# Swapping side chains on a minibinder for a DinB family protein

The starting design was a 63-residue minibinder that laid two helices across a mostly helical face of its target, a DinB family protein from Phaeodactylibacter sp. All the structures here are models, and each verdict on binding comes from computation on the interface rather than from measurement.

Target sequence: MHIKKSKMTYQFQILHTTRENILQLLNGLNSDQLNTIPPGFSNNVLWNAGHILATQQLLLYGLSGQDLLLPGDFIDRFRKGTHPKEVYEEEVIGFIKGKLRPTAQQAAMDYERGLFTAFKAYPTSYGIELKDIRQAIQFNNVHEGLHFGYMMSLRKNLAGN

Starting binder: NSDDDIDEKEARAMYEAFIELLEEVLEESGDDVDEEDLEELEEDLKIFLKMMKIVMNGKDPDA

The predicted pose of the binder on its target:
């Protein structure tokens, strides 16, 4: 029997690979580096990782009318429009690192079981309208990749000053 | 956030990082890459370029 490959298999592979790369980057930096805002930047490596987690939850679960997998206070600390206001402690660092893989794995499982079928169309500020969950997953994956690239730029600038 | 301005050098580095990410995914998918997968990758790149255009115009990348 030939098993039909899901169109979304590729998109979830991107998500998993991105999360592995983010986790590897975080594991290579100490608490001070994770919290440093280099000259010319307005945030730090750790904020971007938290932002990736918060945004994925809002785009997939929030727009589908589902309960978020992460606490509301975490979402509010890292969602669009926020910035680092204080040094993030080891507990917050550990929480972010601990959620990177499970939230990616759970999103794939939740998609396959049909959790996201009721989707609220959303006009992004990038001029891209998200009409269904498949578009939201794709948009989220690219957004995570963009923020991962930004995190590498931040890391490159940690030693320059 | 106005502090998120990205110059051309940083934009190139971010694009290259995204390409490397996609190459890693394709390498892991080797034998299973089909035409639909390549169409998805092409669309991913189009979306990324739209985001980068906004970022380079001084917009917040998560806006």

From the binder's first helix, Met14 and Phe18 rested on the target helix running from Val142 to Tyr150, while Leu21, Leu22 and Val25 covered the target's Tyr10 to Thr18. From the second, Ile47, Phe48 and Met51 gathered around the target's Val142, and Glu40 and Asp44 hydrogen-bonded to its Gln11 and Gln138. The binder's tail reached the target's Tyr126 and nearby histidines.

Each step made one or more swaps in the baseline, meaning the best design up to that point, and was compared with it.

## 1. Position 18

Tyrosine in place of the binder's Phe18 was predicted to strengthen binding. The phenylalanine in the first helix had lain against the target's Val142 and Gly145, whereas the tyrosine kept only Gly145. Glycine has no side chain, so it leaves room for a flat ring, but both residues offer one and the added hydroxyl showed no hydrogen bond. The contacts did not explain the gain. Tyr18 joined the baseline.

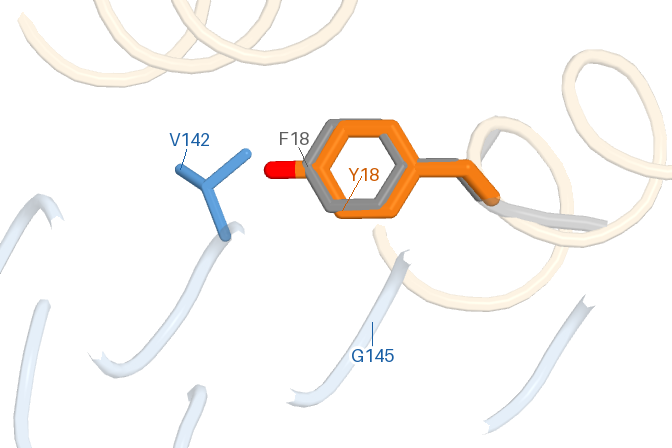
Tyrosine (orange) in place of the binder's Phe18 (gray), with the target's Val142 and Gly145 in blue. The close-ups each come from a single predicted structure, whose polar contacts are dashed; the text follows the consensus of the predictions, so the two can differ.

## 2. Positions 14 and 63

With glycine in place of the binder's Met14 and threonine in place of Ala63, predicted affinity fell sharply. Met14 had spread over the target's Leu146, Gly149 and Tyr150, while glycine only grazed Gly149. Thr63, at the end of the tail, brushed the area around the target's Tyr126. The binder also shifted, and its Glu10 lost a hydrogen bond to the target's Ser153.

Glycine removes hydrophobic surface and tends to destabilize helices, making it the likelier cause, though it was not tested alone. Neither swap was kept.

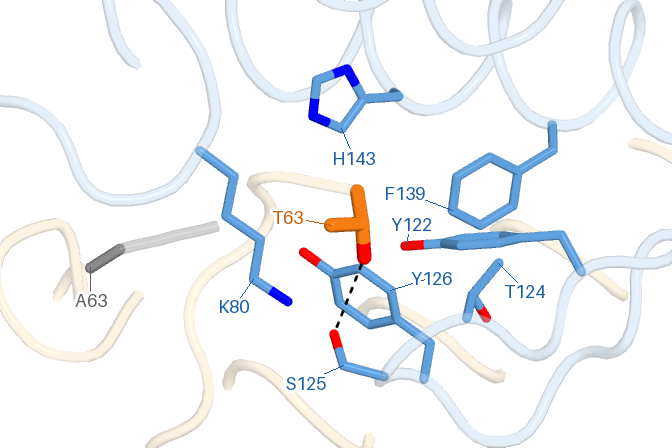
Threonine in place of Ala63 near the target's Lys80, Tyr126 and His143, with the old binder laid onto the new pose.

## 3. Positions 21 and 40

Methionine in place of the binder's Leu21, together with aspartate in place of Glu40, was predicted to impair binding. Leu21 had touched the target's Thr17, Thr18 and Asn21, and methionine leaned toward Ile14 and Thr17 instead. In the second helix, the shorter aspartate gave up Glu40's contact with the target's Tyr10 and hydrogen bond to Gln11, leaving a backbone hydrogen bond to Gln138. The binder's Glu24 also let go of the target's Asn21. These losses may have added up, and the baseline stayed as it was.

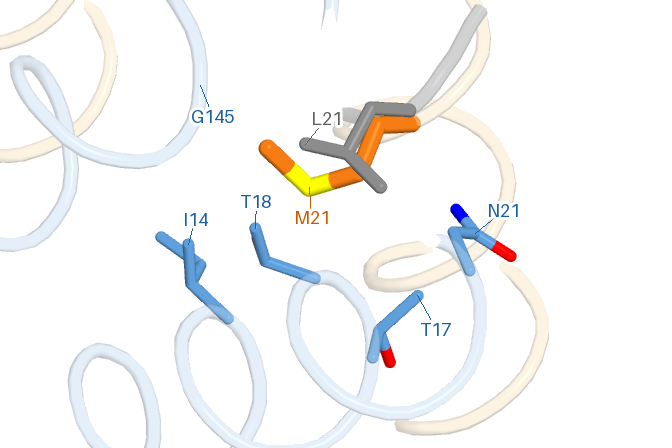
Methionine in place of Leu21, with the target's Ile14, Thr17, Thr18 and Asn21.

## 4. Positions 29, 44 and 50

Histidine in place of the binder's Ser29, phenylalanine in place of Asp44 and histidine in place of Lys50 were together predicted to weaken binding greatly. No reliable bound arrangement emerged, so there were no new contacts to inspect.

Ser29 had merely skimmed the target's Gln13, and Lys50 had leaned on its Ile128. Asp44, though, had hydrogen-bonded to the target's Gln11 and Gln138 beside Val142. A bulky ring unable to make those bonds was a plausible culprit, but the other swaps could have contributed. All were discarded.

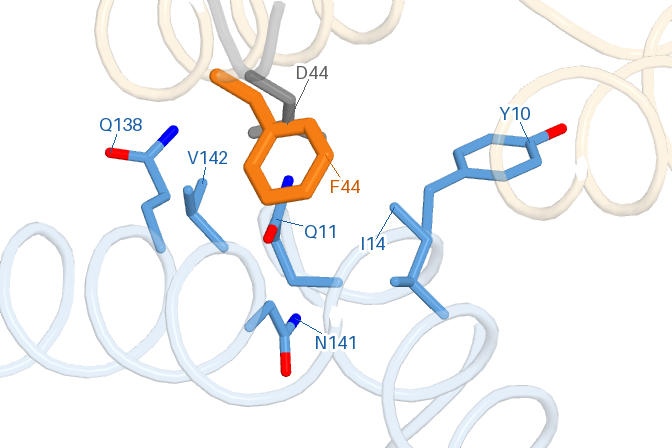
Phenylalanine in place of Asp44, with the target's Gln11, Gln138 and Val142.

## 5. Positions 41 and 44

Predicted affinity rose with tyrosine in place of the binder's Leu41 and asparagine in place of Asp44. Leucine had hardly reached the target's Tyr10, but the larger aromatic side chain settled against it. Asparagine, about the size of aspartate, preserved the hydrogen bonds to the target's Gln11 and Gln138 and the contact with Val142.

Better coverage of Tyr10 may have helped, as may removing a charge from beside a hydrophobic residue. The two swaps could not be separated, and both went into the baseline.

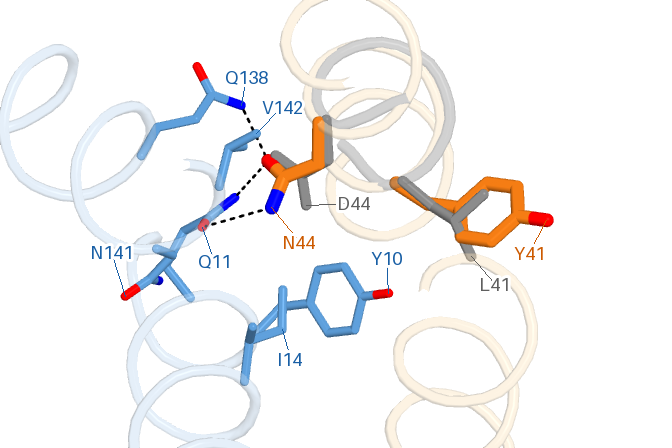
Asparagine in place of Asp44 and tyrosine in place of Leu41, with the target's Tyr10, Gln11, Gln138 and Val142.

## 6. Positions 48, 50 and 60

Methionine in place of the binder's Phe48, leucine in place of Lys50 and glutamate in place of Asp60 brought a steep fall in predicted affinity. Phe48 had spanned the target's Val142 and Leu146, but methionine reached only Val142. Leucine still lay against the target's Ile128, yet had no amino group to repeat lysine's hydrogen bond to the Gly127 backbone. Position 60 remained marginal.

The binder's Asn44 also lost its bond to the target's Gln138. Several small losses along the second helix probably combined, and none of the swaps survived.

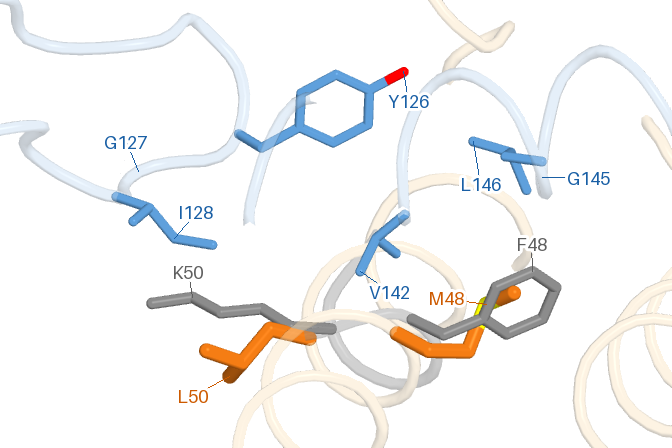
Methionine in place of Phe48 and leucine in place of Lys50, with the target's Gly127, Ile128, Val142 and Leu146.

## 7. Positions 47 and 48

Leucine in place of both the binder's Ile47 and Phe48 was predicted to weaken binding. Leu47 kept the target's Gln138 and Val142 and added Ile128, but Leu48 fell short of Leu146. Nearby, the binder's Asn44 lost its hold on the target's Gln138 and Val142, and Lys50 its bond to the target's Gly127. Keeping both positions hydrophobic was apparently not enough to preserve the fit, and the pair was dropped.

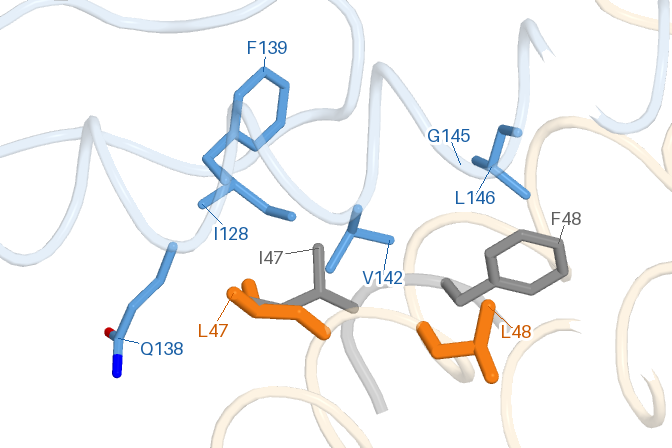
Leucine in place of Ile47 and Phe48, with the target's Ile128, Gln138, Val142 and Leu146.

## 8. Positions 6 and 44

Glutamate in place of both the binder's Ile6 and Asn44 was predicted to impair binding severely. The model could not place the binder with any certainty. Ile6, in the opening loop, had rested on the target's Tyr150, a ring better suited to a hydrophobic partner. At position 44, aspartate had already been accommodated between the target's Gln11 and Gln138, so glutamate's extra length seemed a likelier problem than charge alone. Either swap could have been responsible, and neither was retained.

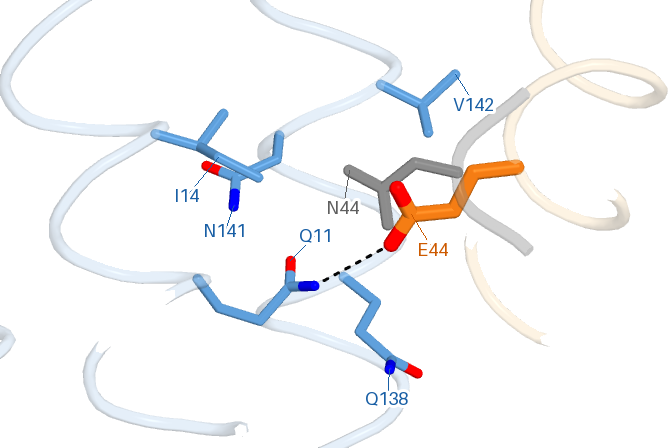
Glutamate in place of Asn44, with the target's Gln11, Gln138 and Val142.

## 9. Positions 3 and 62

Asparagine in place of the binder's Asp3 and serine in place of Asp62 left predicted affinity about level. Asp3 had lacked a stable partner, and asparagine only brushed the target's Tyr150. Serine gave up Asp62's contact with the target's Lys80 and its backbone hydrogen bond to Tyr126. Those tail contacts may have been worth little, or been offset by new ones such as a salt bridge from the binder's Asp37 to the target's Lys5. The baseline was unchanged.

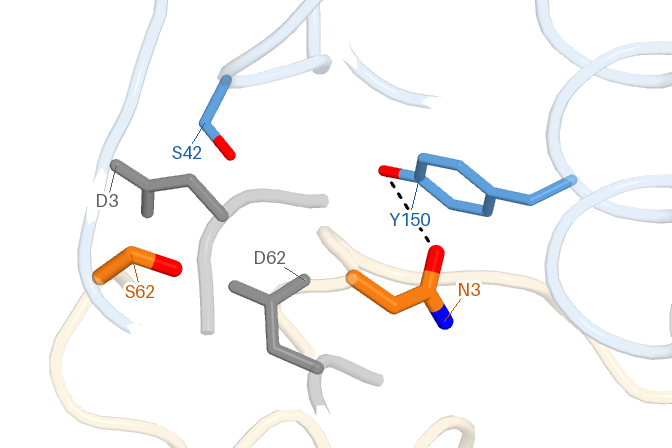
Serine in place of Asp62 and asparagine in place of Asp3, with the target's Ser42 and Tyr150 and the old binder laid onto the new pose.

## 10. Position 55

Tryptophan in place of the binder's Val55 made little difference to predicted binding. Valine, in the second helix, had scarcely met the target's Leu146. The large indole ring lay against the target's Tyr126, Leu146, His147 and Tyr150 and hydrogen-bonded to Tyr126. The contacts did not reveal why this broader footprint brought no benefit, and Val55 stayed.

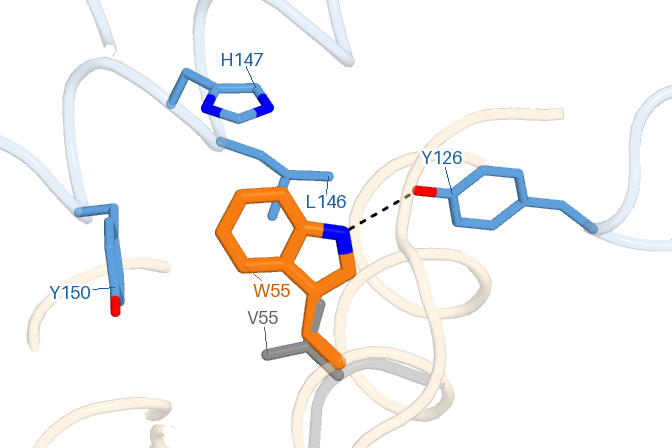
Tryptophan in place of Val55, with the target's Tyr126, Leu146, His147 and Tyr150.

## 11. Positions 3, 54 and 62

Tyrosine in place of the binder's Asp3, methionine in place of Ile54 and glutamate in place of Asp62 were together predicted to improve binding. Where Asp3 had been unattached, Tyr3 nestled against the target's Leu146, His147 and Tyr150 and hydrogen-bonded to Tyr126 and His147. Met54 kept isoleucine's contact with the target's Tyr126.

Glu62, longer than aspartate, hydrogen-bonded to the target's His51, Tyr126, His143 and His147, and its backbone paired with that of Gly81. The binder's Asn1 and Ser2 also formed backbone hydrogen bonds with the target. Anchoring both ends of the chain probably helped, although no swap could be credited individually. All three entered the baseline.

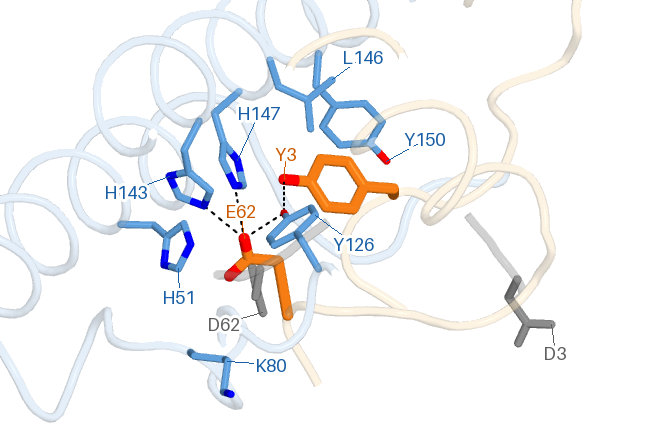
Glutamate in place of Asp62 and tyrosine in place of Asp3, with the target's His51, Tyr126, His143, His147 and Tyr150.

## 12. Position 40

With aspartate in place of the binder's Glu40, this time alone, predicted affinity held roughly steady. The shorter acid still touched the target's Tyr10 but lost the hydrogen bond to Gln11. New salt bridges, from the binder's Asp34 and Glu36 to the target's Lys5 and Arg134 respectively, may have compensated. Glu40 remained.

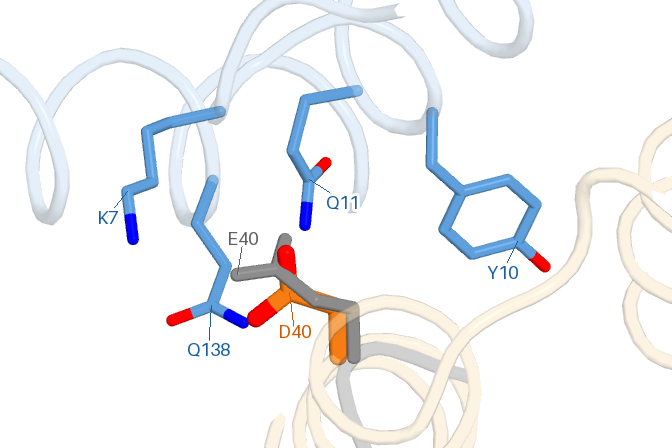
Aspartate in place of Glu40, with the target's Lys7, Tyr10, Gln11 and Gln138.

## 13. Position 28

Lysine in place of the binder's Glu28 had no clear effect on predicted binding. Both side chains only skimmed the target's Thr17 from the first helix. With no charged partner in contact, reversing the charge presumably mattered little. The swap was not adopted.

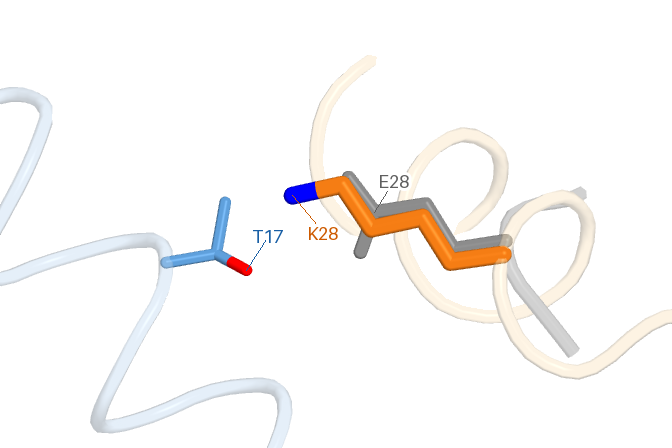
Lysine in place of Glu28, with the target's Thr17.

## 14. Positions 10 and 40

Predicted affinity was much the same with glutamine in place of the binder's Glu10 and aspartate in place of Glu40. The neutral amide kept the hydrogen bond and contact with the target's Ser153 but forfeited the salt bridge to Lys156, suggesting that this charge pair was dispensable. Asp40 again stayed on the target's Tyr10 while missing Gln11. Both glutamates remained in the baseline.

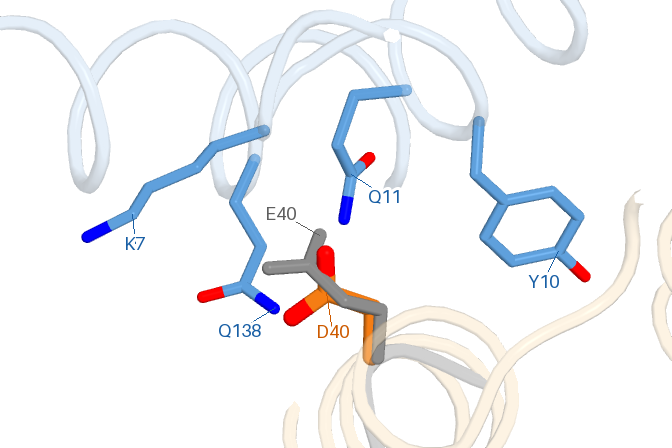
Aspartate in place of Glu40, shown with the target's Lys7, Tyr10, Gln11 and Gln138.

## 15. Position 48

On its own, leucine in place of the binder's Phe48 was predicted to weaken binding. Leucine reached the same target residues, Val142 and Leu146, but the binder's Asn44 lost its hydrogen bond to the target's Gln138, as it had whenever Phe48 was replaced. The ring may have filled this space better and so helped to position the second helix. Phe48 was kept.

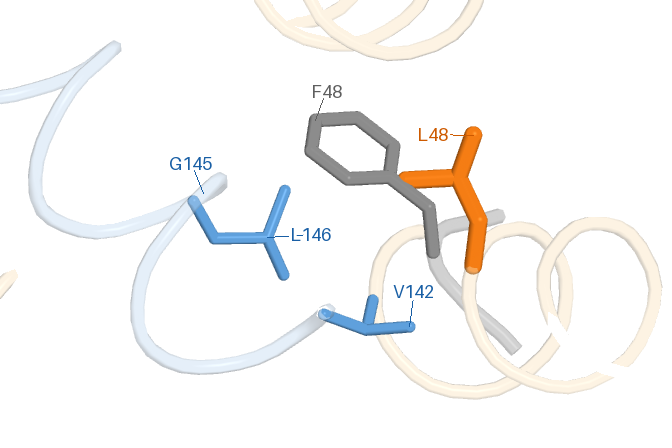
Leucine in place of Phe48, with the target's Val142, Gly145 and Leu146.

## 16. Position 21

Methionine in place of the binder's Leu21 left predicted binding essentially unchanged. It traded the target's Thr18 for Ile14 and Thr17, apparently an even exchange between similarly sized hydrophobic side chains, and was not carried forward. Since each swap from step 3 had now proved neutral alone, that earlier fall may have depended on their combination or on the older baseline.

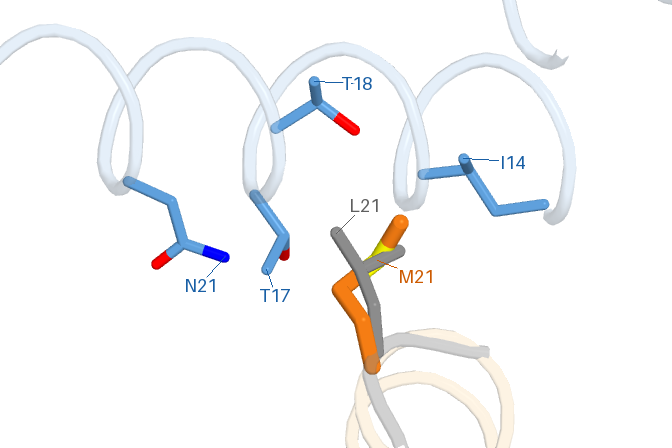
Methionine in place of Leu21, shown with the target's Ile14, Thr17, Thr18 and Asn21.

## The resulting design

The best design came from step 11 and carried Tyr3, Tyr18, Tyr41, Asn44, Met54 and Glu62. It was predicted to bind far more strongly than the starting design, with a confidently modelled interface.

Final binder: NSYDDIDEKEARAMYEAYIELLEEVLEESGDDVDEEDLEEYEENLKIFLKMMKMVMNGKDPEA

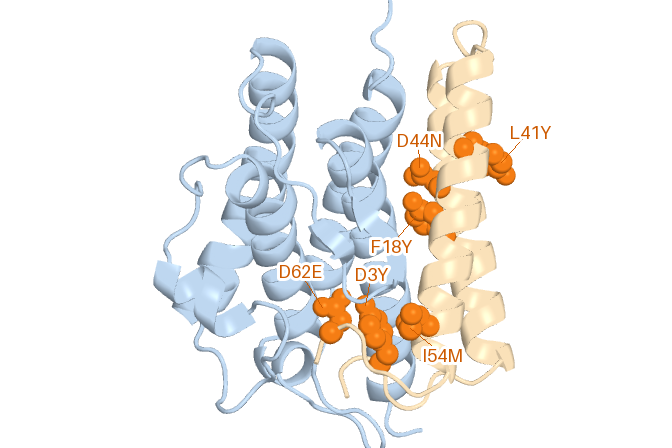
The final complex, with the target in pale blue, the binder in pale orange and the side chains that differ from the start as orange spheres.

## What this target wants from a binder

The predictions favored hydrophobic coverage of the target's Val142 to Tyr150. Single swaps supported tyrosine over phenylalanine at binder position 18 and phenylalanine over leucine at 48. The binder's Ile6, Met14, Ile47 and Met51 completed that surface, though none was tested alone.

From combined swaps, the predictions also favored a compact polar residue such as asparagine at binder position 44, between the target's Gln11 and Gln138, and tyrosine at 41 against the target's Tyr10. At the binder's ends, they favored tyrosine at 3 and glutamate at 62, reaching the target's Tyr126 and neighboring histidines. Binder positions 10, 21, 28, 40 and 55 tolerated the alternatives tried, apart from changing 21 and 40 together.

The swaps to avoid were a smaller side chain at binder position 48 and, less certainly, glycine at 14, an acid at 6, anything long or bulky at 44, and the loss of lysine at 50. Extra contacts did not guarantee higher predicted affinity, and the best designs built on the hydrophobic center while preserving the hydrogen bonds beside it.